The starting design is a nanobody (VHH) of 120 residues, set against a DUF3426 domain-containing protein from Gammaproteobacteria. The target sequence may be just one domain of that protein.

Target: LSCTEIEKLKVRKIDANHTQFSGILLNQNDKSIELPNLKLIFATEPDKTEEIILTPQQYLVENLRDIQRIPSNTPFRFQFELNKSKKRLVNYRLEIVHP

Starting design: EVQLVESGGGLVQAGGSLRLSCAASGFTFSSAYMTWYRQAPGKEREWVAAISTRGSTDYADSVKGRFTISRDNSKNTVYLQMNSLKPEDTAVYYCNVIIPDPSLDNYGYWGQGTQVTVSS

Co-folded model of the target and the binder:
């Protein structure tokens, strides 16, 4: 079973409507794995949770475009912006979507 | 500085074989995870095969059992032996490496590609 982890998650409010998420995907297996979707679960109010799905095309940084798999033991930086946030995030969690 | 140069492509009949080579320079080859991709006309580039520093191999389902990736660290070269070729294997084949960067903005490098054409 593949062991791929999200590390060093950082969250930064860019402006009133944009919040940037960044961090590291680390493939700890001996073999490459397919780049996964990511799921962001977040809330702007304590009792209201929302989810969005990020594809590799949406979260890969510029110099990794066209890469389809994460090599073994290689950290891959991701970055994406949440453009639905009109208020401060109350909480958030980022998960790897397994096929 | 980083260079990947593919060779060995050509025209071959279905059922035939070809061996591709990718000569690498500008980085520590023995410590690199090397990958072959291919791109058929009108399609997106797709992953084909990879080989780790320890020789562990992995293959796309469409080529498993027919293609073999190998490496020769003394020649800084990775190979793709392609047997039982089919017309659907027709594509430009690319060698790829990802170079780690301490800032975690890893860099992906691609060769120029070598054309493989499989006639029926």
């Amino acid at each position: 079973l593949s062991c791929t982890e999200i590390e060093k998650l950082k969250v930064r409010k860019i402006d009133a409507n944009h919040t940037q998420f960044s961090g590291i995907l680390l493939n700890q297996n001996d073999k490459s794995i397919e780049l996964p979707n990511l799921k962001l679960i977040f809330a702007t109010e304590p009792d209201k949770t929302e989810e969005i799905i990020l594809t590799p095309q949406q979260y890969l940084v510029e110099n990794l475009r066209d890469i389809q798999r994460i090599p073994s033991n290689t950290p891959f930086r991701f970055q994406f912006e949440l453009n639905k946030s009109k208020k401060r995030l109350v909480n958030y969690r980022l998960e790897i979507v397994h096929p | 500085e980083v260079q990947l140069v593919e060779s060995g492509g050509g025209l071959v009949q279905a059922g035939g074989s070809l061996r591709l080579s990718c000569a690498a320079s500008g980085f520590t080859f023995s410590s690199a995870y090397m990958t072959w991709y291919r791109q058929a006309p009108g399609k997106e580039r797709e992953w084909v095969a990879a080989i780790s520093t320890r020789g562990s191999t992995d293959y796309a389902d469409s080529v498993k059992g027919r293609f073999t990736i190998s490496r020769d660290n003394s020649k800084n070269t990775v190979y793709l032996q392609m047997n039982s070729l089919k017309p659907e294997d027709t594509a430009v084949y690319y060698c790829n490496v990802i170079i780690p960067d301490p800032s975690l903005d890893n860099y992906g490098y691609w060769g120029q590609g070598t054309q493989v054409t499989v006639s029926s």

Residues are numbered sequentially along each chain, not by an antibody scheme. All structures and binding effects described here come from computer prediction rather than laboratory testing.

The nanobody sits against a target loop running from Asp66 to Pro71, which it meets with framework residues Tyr37, Arg45, Trp47 and Trp110. In CDR1, Tyr33 touches the target's Ser32, Pro71 and Ser72, and in CDR2, Asp58 forms a salt bridge with its Arg69. CDR3 reaches from the target's helical Asn63 to the strand carrying Pro75, Phe76 and Arg77.

## Variant 1: positions 57 and 105

Tryptophan in place of Thr57, together with serine in place of Asp105, is predicted to weaken affinity for the target. Thr57 in CDR2 hydrogen-bonds through its backbone to the target's Lys31, while Asp105 in CDR3 forms a salt bridge with Arg77 and a backbone hydrogen bond with Asn63. The variant cannot be placed reliably. Added bulk or lost charge could be responsible, and the starting design remains the running best.

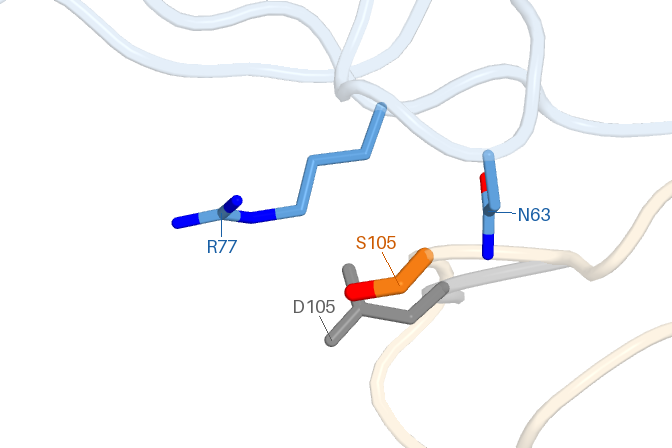
Serine in place of Asp105 near target Asn63 and Arg77, with the old side chain gray, the new one orange and target residues blue. Dashes in these pictures mark polar contacts in a single prediction; some don't hold up in repeat predictions, and the text doesn't count them.

## Variant 2: positions 57 and 107

If the binder takes on glutamine in place of Thr57 and phenylalanine in place of Tyr107, its predicted engagement with the target is preserved. Gln57 only brushes the target's Lys31, without the backbone hydrogen bond. In CDR3, Tyr107 rests against Asn63, whereas Phe107 grazes Asn63 and Leu64. Neither original contact appears essential, but neither edit is kept.

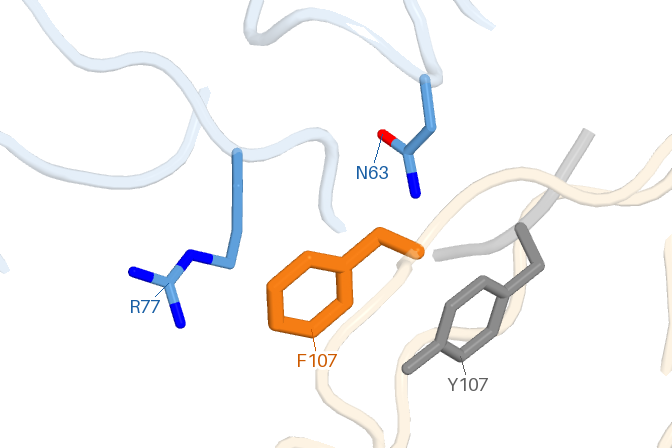
Phenylalanine in place of Tyr107, with target Asn63 and Arg77.

## Variant 3: position 56

Relative to the running best, tyrosine in place of Ser56 makes the nanobody a poorer predicted binder. This CDR2 serine hardly reaches the target's Asp30 and Lys31. The tyrosine lies against Asn73 and the binder's Leu104 meets Arg77, but Asn106 loses its hydrogen bond to the backbone of target Pro75. The new packing may come at the cost of CDR3's fit, and the serine stays.

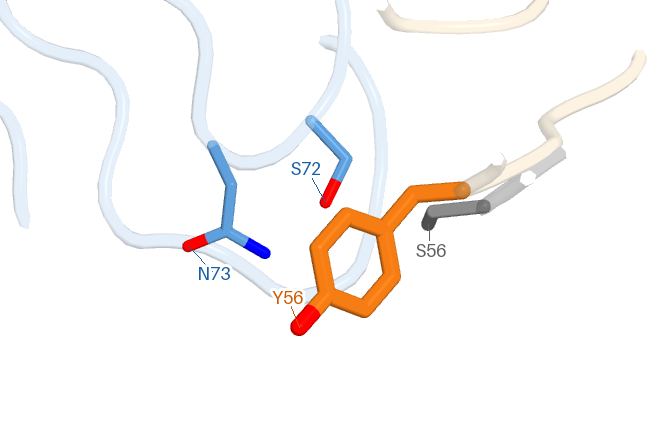
Tyrosine in place of Ser56 near target Ser72 and Asn73, with the old binder laid onto the new pose.

## Variant 4: position 33

The predicted consequence of leucine in place of Tyr33 is weakened binding. The CDR1 tyrosine hydrogen-bonds to the backbone of the target's Ser32 and sits against Ser32, Pro71 and Ser72. With leucine, no dependable pose emerges. Leucine has neither a hydroxyl nor a flat ring, and either could matter here, so Tyr33 remains.

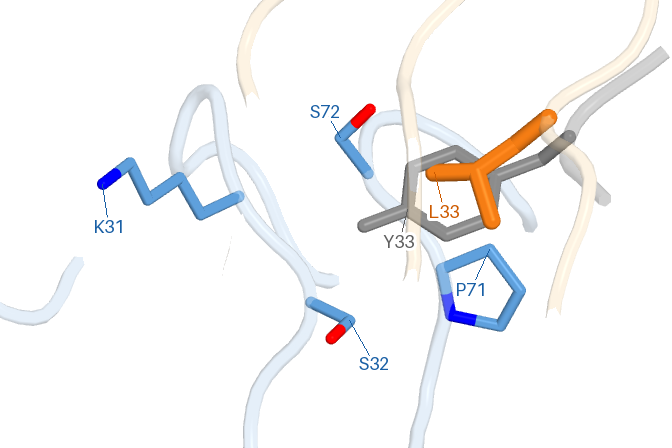
Leucine in place of Tyr33, with target Lys31, Ser32, Pro71 and Ser72.

## Variant 5: position 58

With threonine in place of Asp58, this binder is expected to grip the target far worse. The CDR2 aspartate touches the target's Lys31 and pairs with its Arg69, and without it the docking becomes uncertain. Threonine is polar but neutral, which suggests that this positively charged patch needs an opposite charge. The edit is dropped.

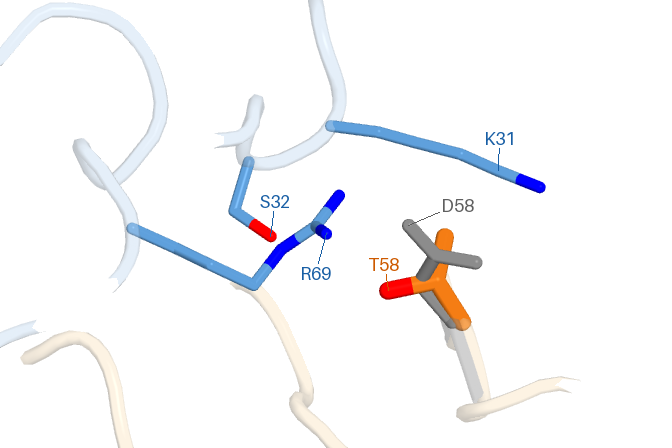
Threonine in place of Asp58 near target Lys31, Ser32 and Arg69, laid onto the earlier design's pose.

## Variant 6: position 100

Threonine in place of Pro100 probably leaves the binder holding the target more tightly, by prediction. The CDR3 proline has no steady contact, and threonine only skims the target's Thr74 and Pro75. More happens elsewhere: the binder's Tyr33 gains a hydrogen bond to Ser32, and its Ser103 and Asn106 gain hydrogen bonds to Arg77. Replacing a rigid proline may let the loop settle against the strand. This variant becomes the running best.

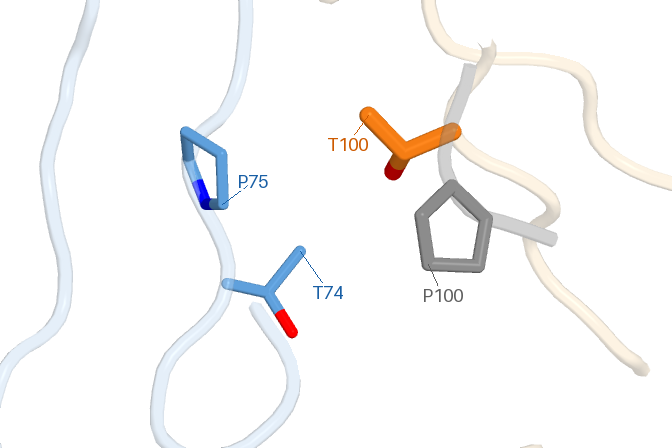
Threonine in place of Pro100, with target Thr74 and Pro75.

## Variant 7: position 108

Threonine in place of Gly108 leaves predicted affinity about as it is. The CDR3 glycine hydrogen-bonds through its backbone to the target's Asn63. Threonine bonds to the Asn63 backbone and leans on Ile67, while the binder's Ile98 picks up Leu64. A small side chain seems to fit, but the extra contacts bring no clear gain, and the edit is not kept.

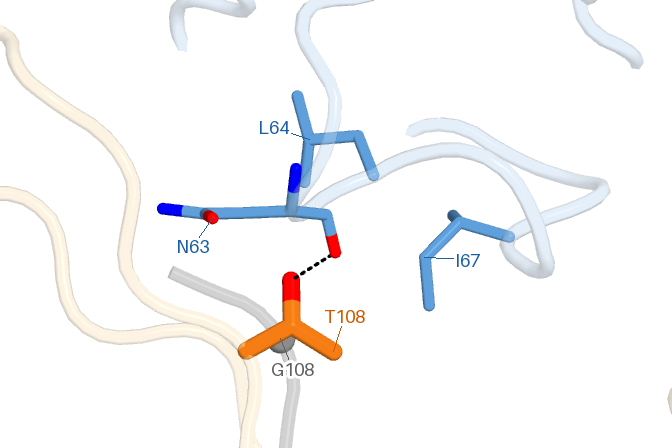
Threonine in place of Gly108, with target Asn63, Leu64 and Ile67.

## Variant 8: position 108

If the binder takes on aspartate in place of Gly108, its modelled engagement with the target is severely impaired. Where glycine bonds to the target's Asn63, the aspartate variant has no trustworthy pose. A carboxylate is costly to strip of water, and it may be poorly accommodated beside the target's nonpolar Leu64 and Ile67. The running best is unchanged.

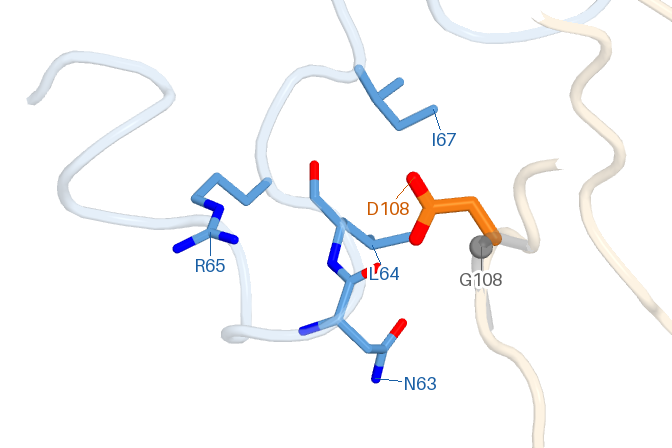
Aspartate in place of Gly108 near target Asn63, Leu64, Arg65 and Ile67, laid onto the earlier design's pose.

## Variant 9: position 106

Relative to the running best, threonine in place of Asn106 makes the nanobody a better predicted binder. Both CDR3 residues touch the target's Leu64 and Phe76 and hydrogen-bond to the Pro75 backbone. Threonine adds Thr74 but gives up the bond to Arg77.

The rest of the loop adjusts. Thr100 settles on Pro75, Tyr107 meets Asn63, and Gly108 now bonds to Asn63 backbone to backbone, while Ser103 releases Arg77 and Leu104 leaves Ile24. Threonine's compact pairing of a hydroxyl and a methyl plausibly suits this partly nonpolar spot. The edit is carried forward.

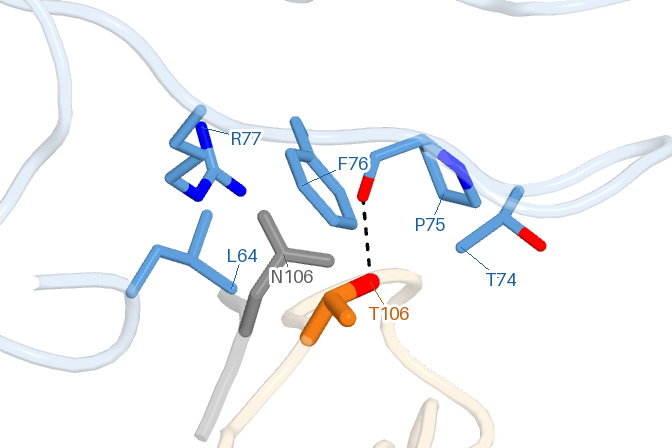
Threonine in place of Asn106, with target Leu64, Thr74, Pro75, Phe76 and Arg77.

## Variant 10: position 98

The computed consequence of tyrosine in place of Ile98 is greatly weakened binding. Both CDR3 side chains contact the target's Ile67, Pro71 and Phe76. The binder's Gly108 loses its backbone bond with Asn63, although Tyr33 gains contacts with Ser32 and Ser72, and Ser56 bonds to Asp30. These shifts do not explain so large a loss; perhaps the ring crowds the hydrophobic patch. Ile98 stays.

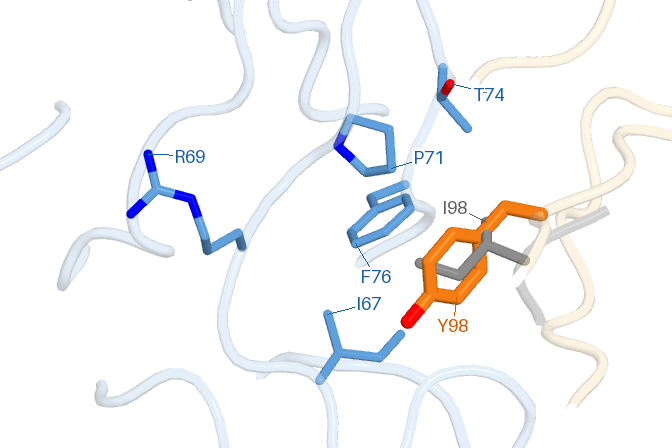
Tyrosine in place of Ile98, with target Ile67, Arg69, Pro71, Thr74 and Phe76.

## Variant 11: position 100

With glycine in place of Thr100, this binder is predicted to grip the target worse. Threonine rests on the target's Pro75, which glycine scarcely reaches. Simply being free of proline is apparently not enough: a side chain may be needed to touch the strand or keep CDR3 from becoming too flexible. The threonine is retained.

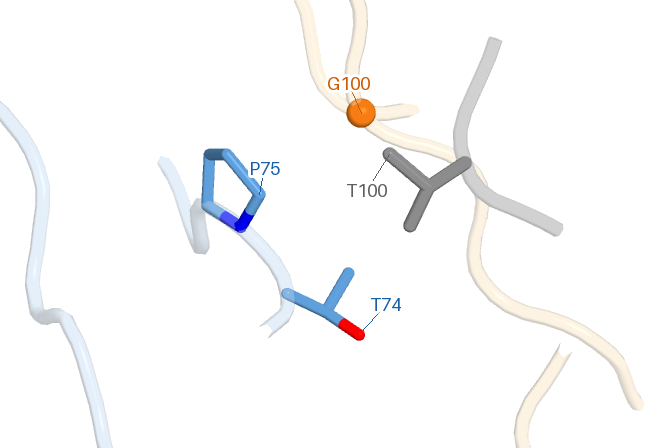
Glycine in place of Thr100, with target Thr74 and Pro75.

## Variant 12: position 103

Methionine in place of Ser103 probably leaves the binder attached just as tightly in the model. Neither residue holds a lasting contact with the target from this CDR3 position, so the longer nonpolar side chain seems to have nothing to bury itself against. The serine stays.

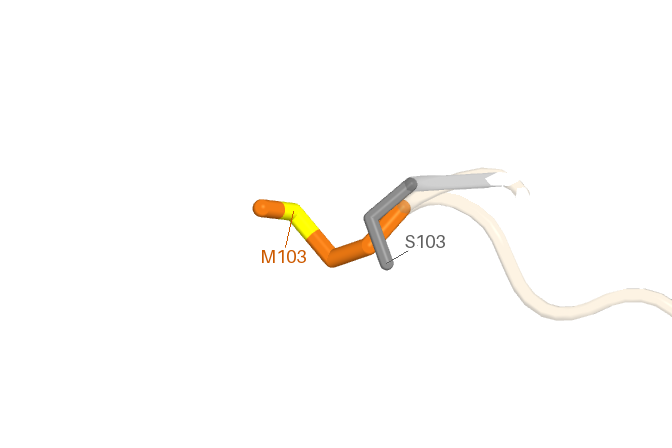
Methionine in place of Ser103, with no target residue close enough to be drawn.

## Variant 13: position 100

Lysine in place of Thr100 leaves computed affinity essentially unchanged. Threonine's contact with the target's Pro75 gives way to packing against Thr74 and a hydrogen bond to the Asn73 backbone. This looks like an even trade, suggesting that quite different side chains can serve if they reach the target. The running best keeps threonine.

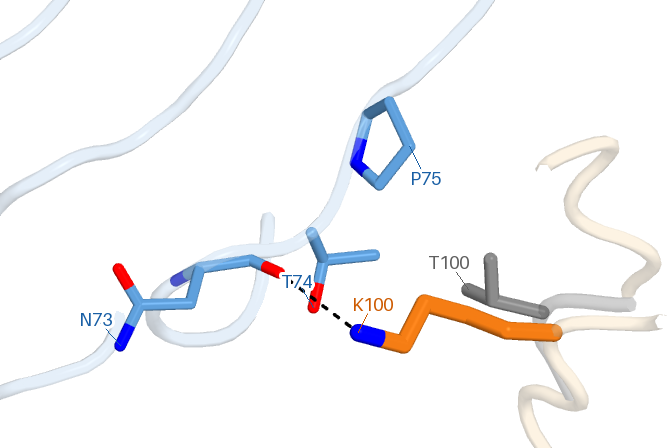
Lysine in place of Thr100, with target Asn73, Thr74 and Pro75.

## Variant 14: positions 104 and 108

If the binder takes on arginine in place of Leu104 and threonine in place of Gly108, its predicted engagement with the target is enhanced. In CDR3, Leu104 only grazes the target's Pro75, whereas arginine lies against it and forms a salt bridge with Glu7, despite the like charge of nearby Lys8. Thr108 retains a backbone hydrogen bond to Asn63 and nestles against Asn63, Leu64 and Ile67. The binder's Tyr37 gains Ile67, and Thr106 loses Leu64.

Threonine at 108 made little difference alone, which points toward the arginine, but that was in an earlier design and the edits may cooperate. Both enter the running best.

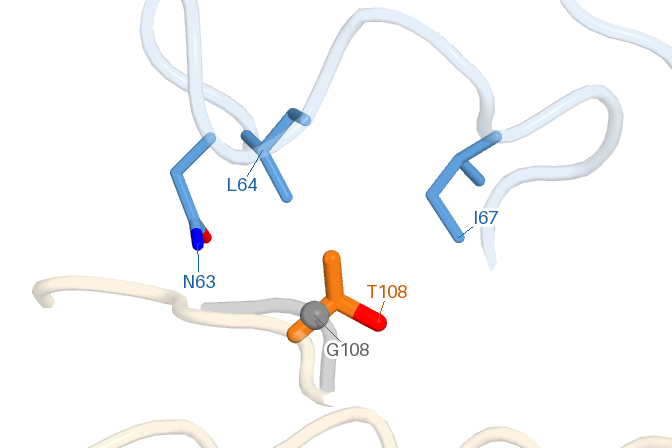
Threonine in place of Gly108, with target Asn63, Leu64 and Ile67.

## Variant 15: position 58

Relative to the running best, tyrosine in place of Asp58 makes the nanobody a much poorer predicted binder. The salt bridge to the target's Arg69 is no longer possible, and the complex has no settled arrangement. Aromatic rings can stack against arginine, but here that does not appear to replace a negative charge. The edit is discarded.

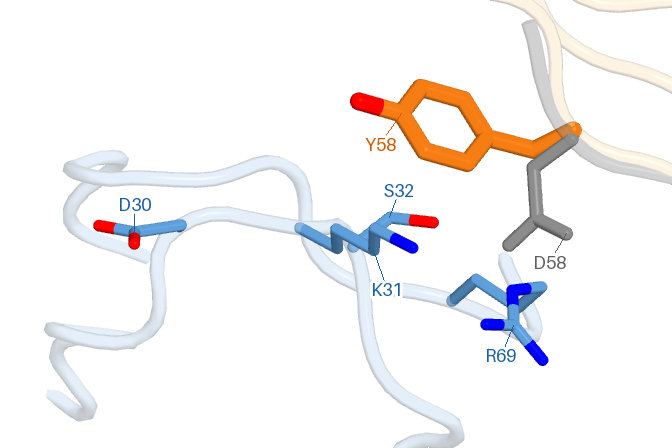
Tyrosine in place of Asp58 near target Asp30, Lys31, Ser32 and Arg69, laid onto the earlier design's pose.

## Variant 16: position 108

The expected consequence of tyrosine in place of Thr108 is sharply weakened binding. Tyrosine still touches the target's Asn63, Leu64 and Ile67 and adds packing and a hydrogen bond with Asp66, while the binder's Asp105 presses against Arg77. However, the backbone hydrogen bond to Asn63 disappears. The ring may be too large to let CDR3 lie close to the helix, so Thr108 stays.

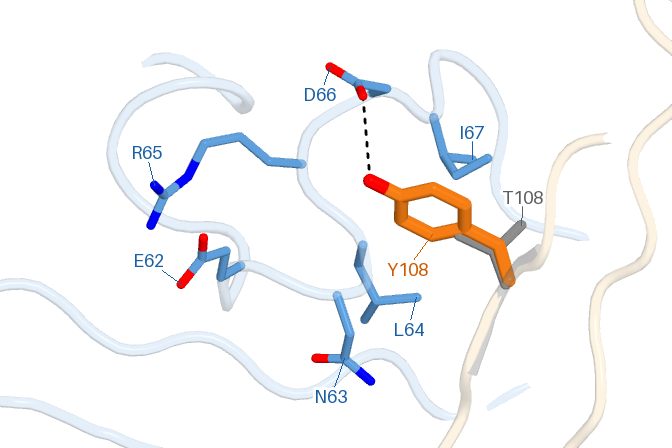
Tyrosine in place of Thr108, with the target stretch from Glu62 to Ile67.

## Variant 17: position 58

With histidine in place of Asp58, this binder is modelled as gripping the target far worse. Again the charge partner for the target's Arg69 is gone, and the pose is unreliable. Threonine, tyrosine and histidine differ in size and shape, yet none is negative, which makes the lost salt bridge the likeliest shared cause. Asp58 remains.

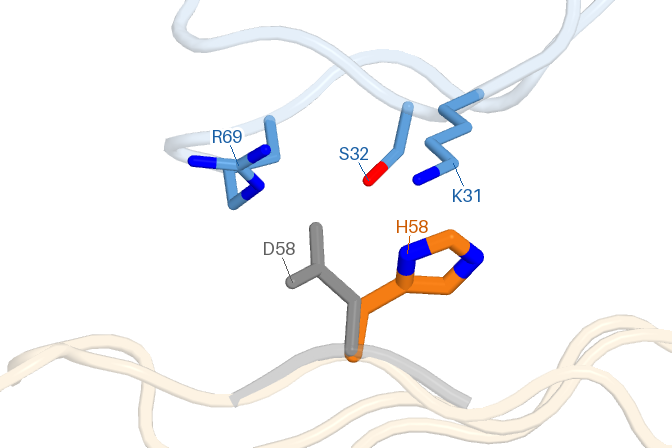
Histidine in place of Asp58 near target Lys31, Ser32 and Arg69, laid onto the earlier design's pose.

## Variant 18: position 106

Valine in place of Thr106 probably leaves the binder holding the target less tightly, as computed. Valine has nearly the same shape but no hydroxyl. It contacts the target's Thr74, Pro75 and Phe76 and bonds through its backbone to Asn63, but the hydrogen bond to the Pro75 backbone is lost. The binder's Thr108 also lets go of Asn63, and Tyr37 of Ile67. The hydroxyl seems to hold the loop in position, and threonine is kept.

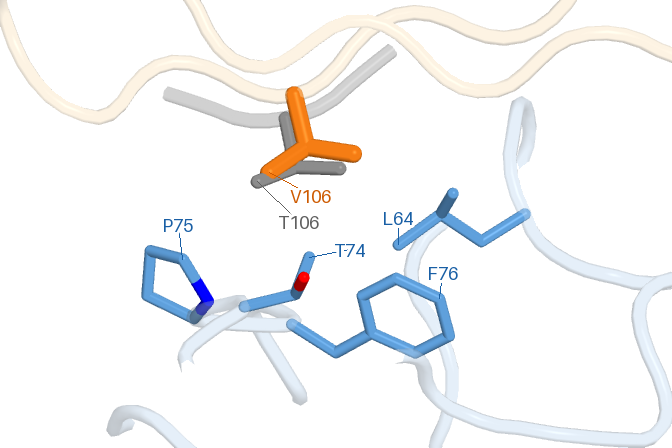
Valine in place of Thr106, with target Leu64, Thr74, Pro75 and Phe76.

## Variant 19: position 104

Methionine in place of Arg104 is predicted to weaken affinity for the target. Methionine keeps the contact with the target's Pro75 and avoids the like charge of Lys8, but cannot form the salt bridge with Glu7. Attraction to the glutamate therefore appears to outweigh any repulsion from the lysine. Arg104 stays.

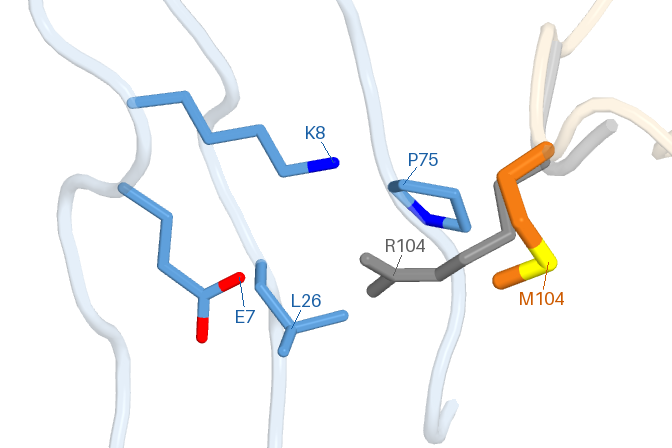
Methionine in place of Arg104, with target Glu7, Lys8, Leu26 and Pro75.

## What the target wants

The overall best is variant 14, which has a confidently modelled interface and is predicted to bind far better than the starting design. Its edits all lie in CDR3: threonine in place of Pro100, Asn106 and Gly108, and arginine in place of Leu104.

Final design: EVQLVESGGGLVQAGGSLRLSCAASGFTFSSAYMTWYRQAPGKEREWVAAISTRGSTDYADSVKGRFTISRDNSKNTVYLQMNSLKPEDTAVYYCNVIITDPSRDTYTYWGQGTQVTVSS

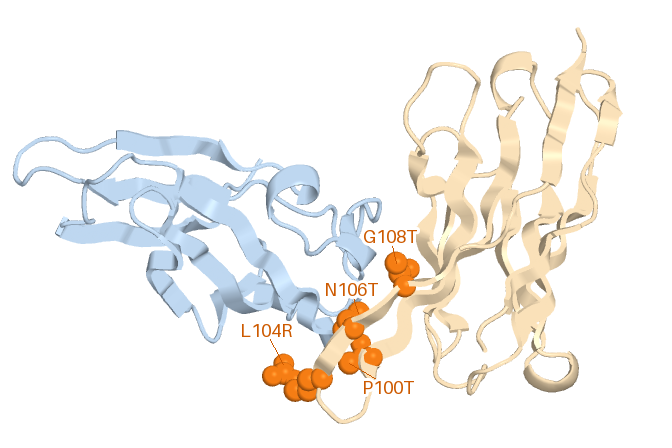
The whole final complex, with the target pale blue, the binder pale orange and the side chains that differ from the start as orange spheres.

The predictions favor a binder that complements the target's charges, with Asp58 facing Arg69 and Arg104 facing Glu7. Asp105 also pairs with Arg77, though it was never edited alone. They favor tyrosine at binder position 33, against the target's Ser32 and Pro71, and isoleucine at 98, on the hydrophobic patch of Ile67, Pro71 and Phe76. The unedited framework residues Tyr37, Arg45, Trp47 and Trp110 hold the target loop from Asp66 to Arg69.

Elsewhere in CDR3, the predictions favor a side chain at 100 that reaches Thr74 or Pro75, such as threonine or lysine. Position 106 does best with threonine, whose hydroxyl can meet the Pro75 backbone, and 108 suits a small, neutral residue that stays bonded to Asn63. Position 103 tolerates serine or methionine.

They disfavor losing the charge at 58 or 104, tyrosine at 56, 98 or 108, aspartate at 108, proline or glycine at 100, and purely aliphatic replacements at 33 or 106. On this target, added bulk is not favored merely because it touches more, especially when it displaces the hydrogen bonds between CDR3 and Asn63 or Pro75.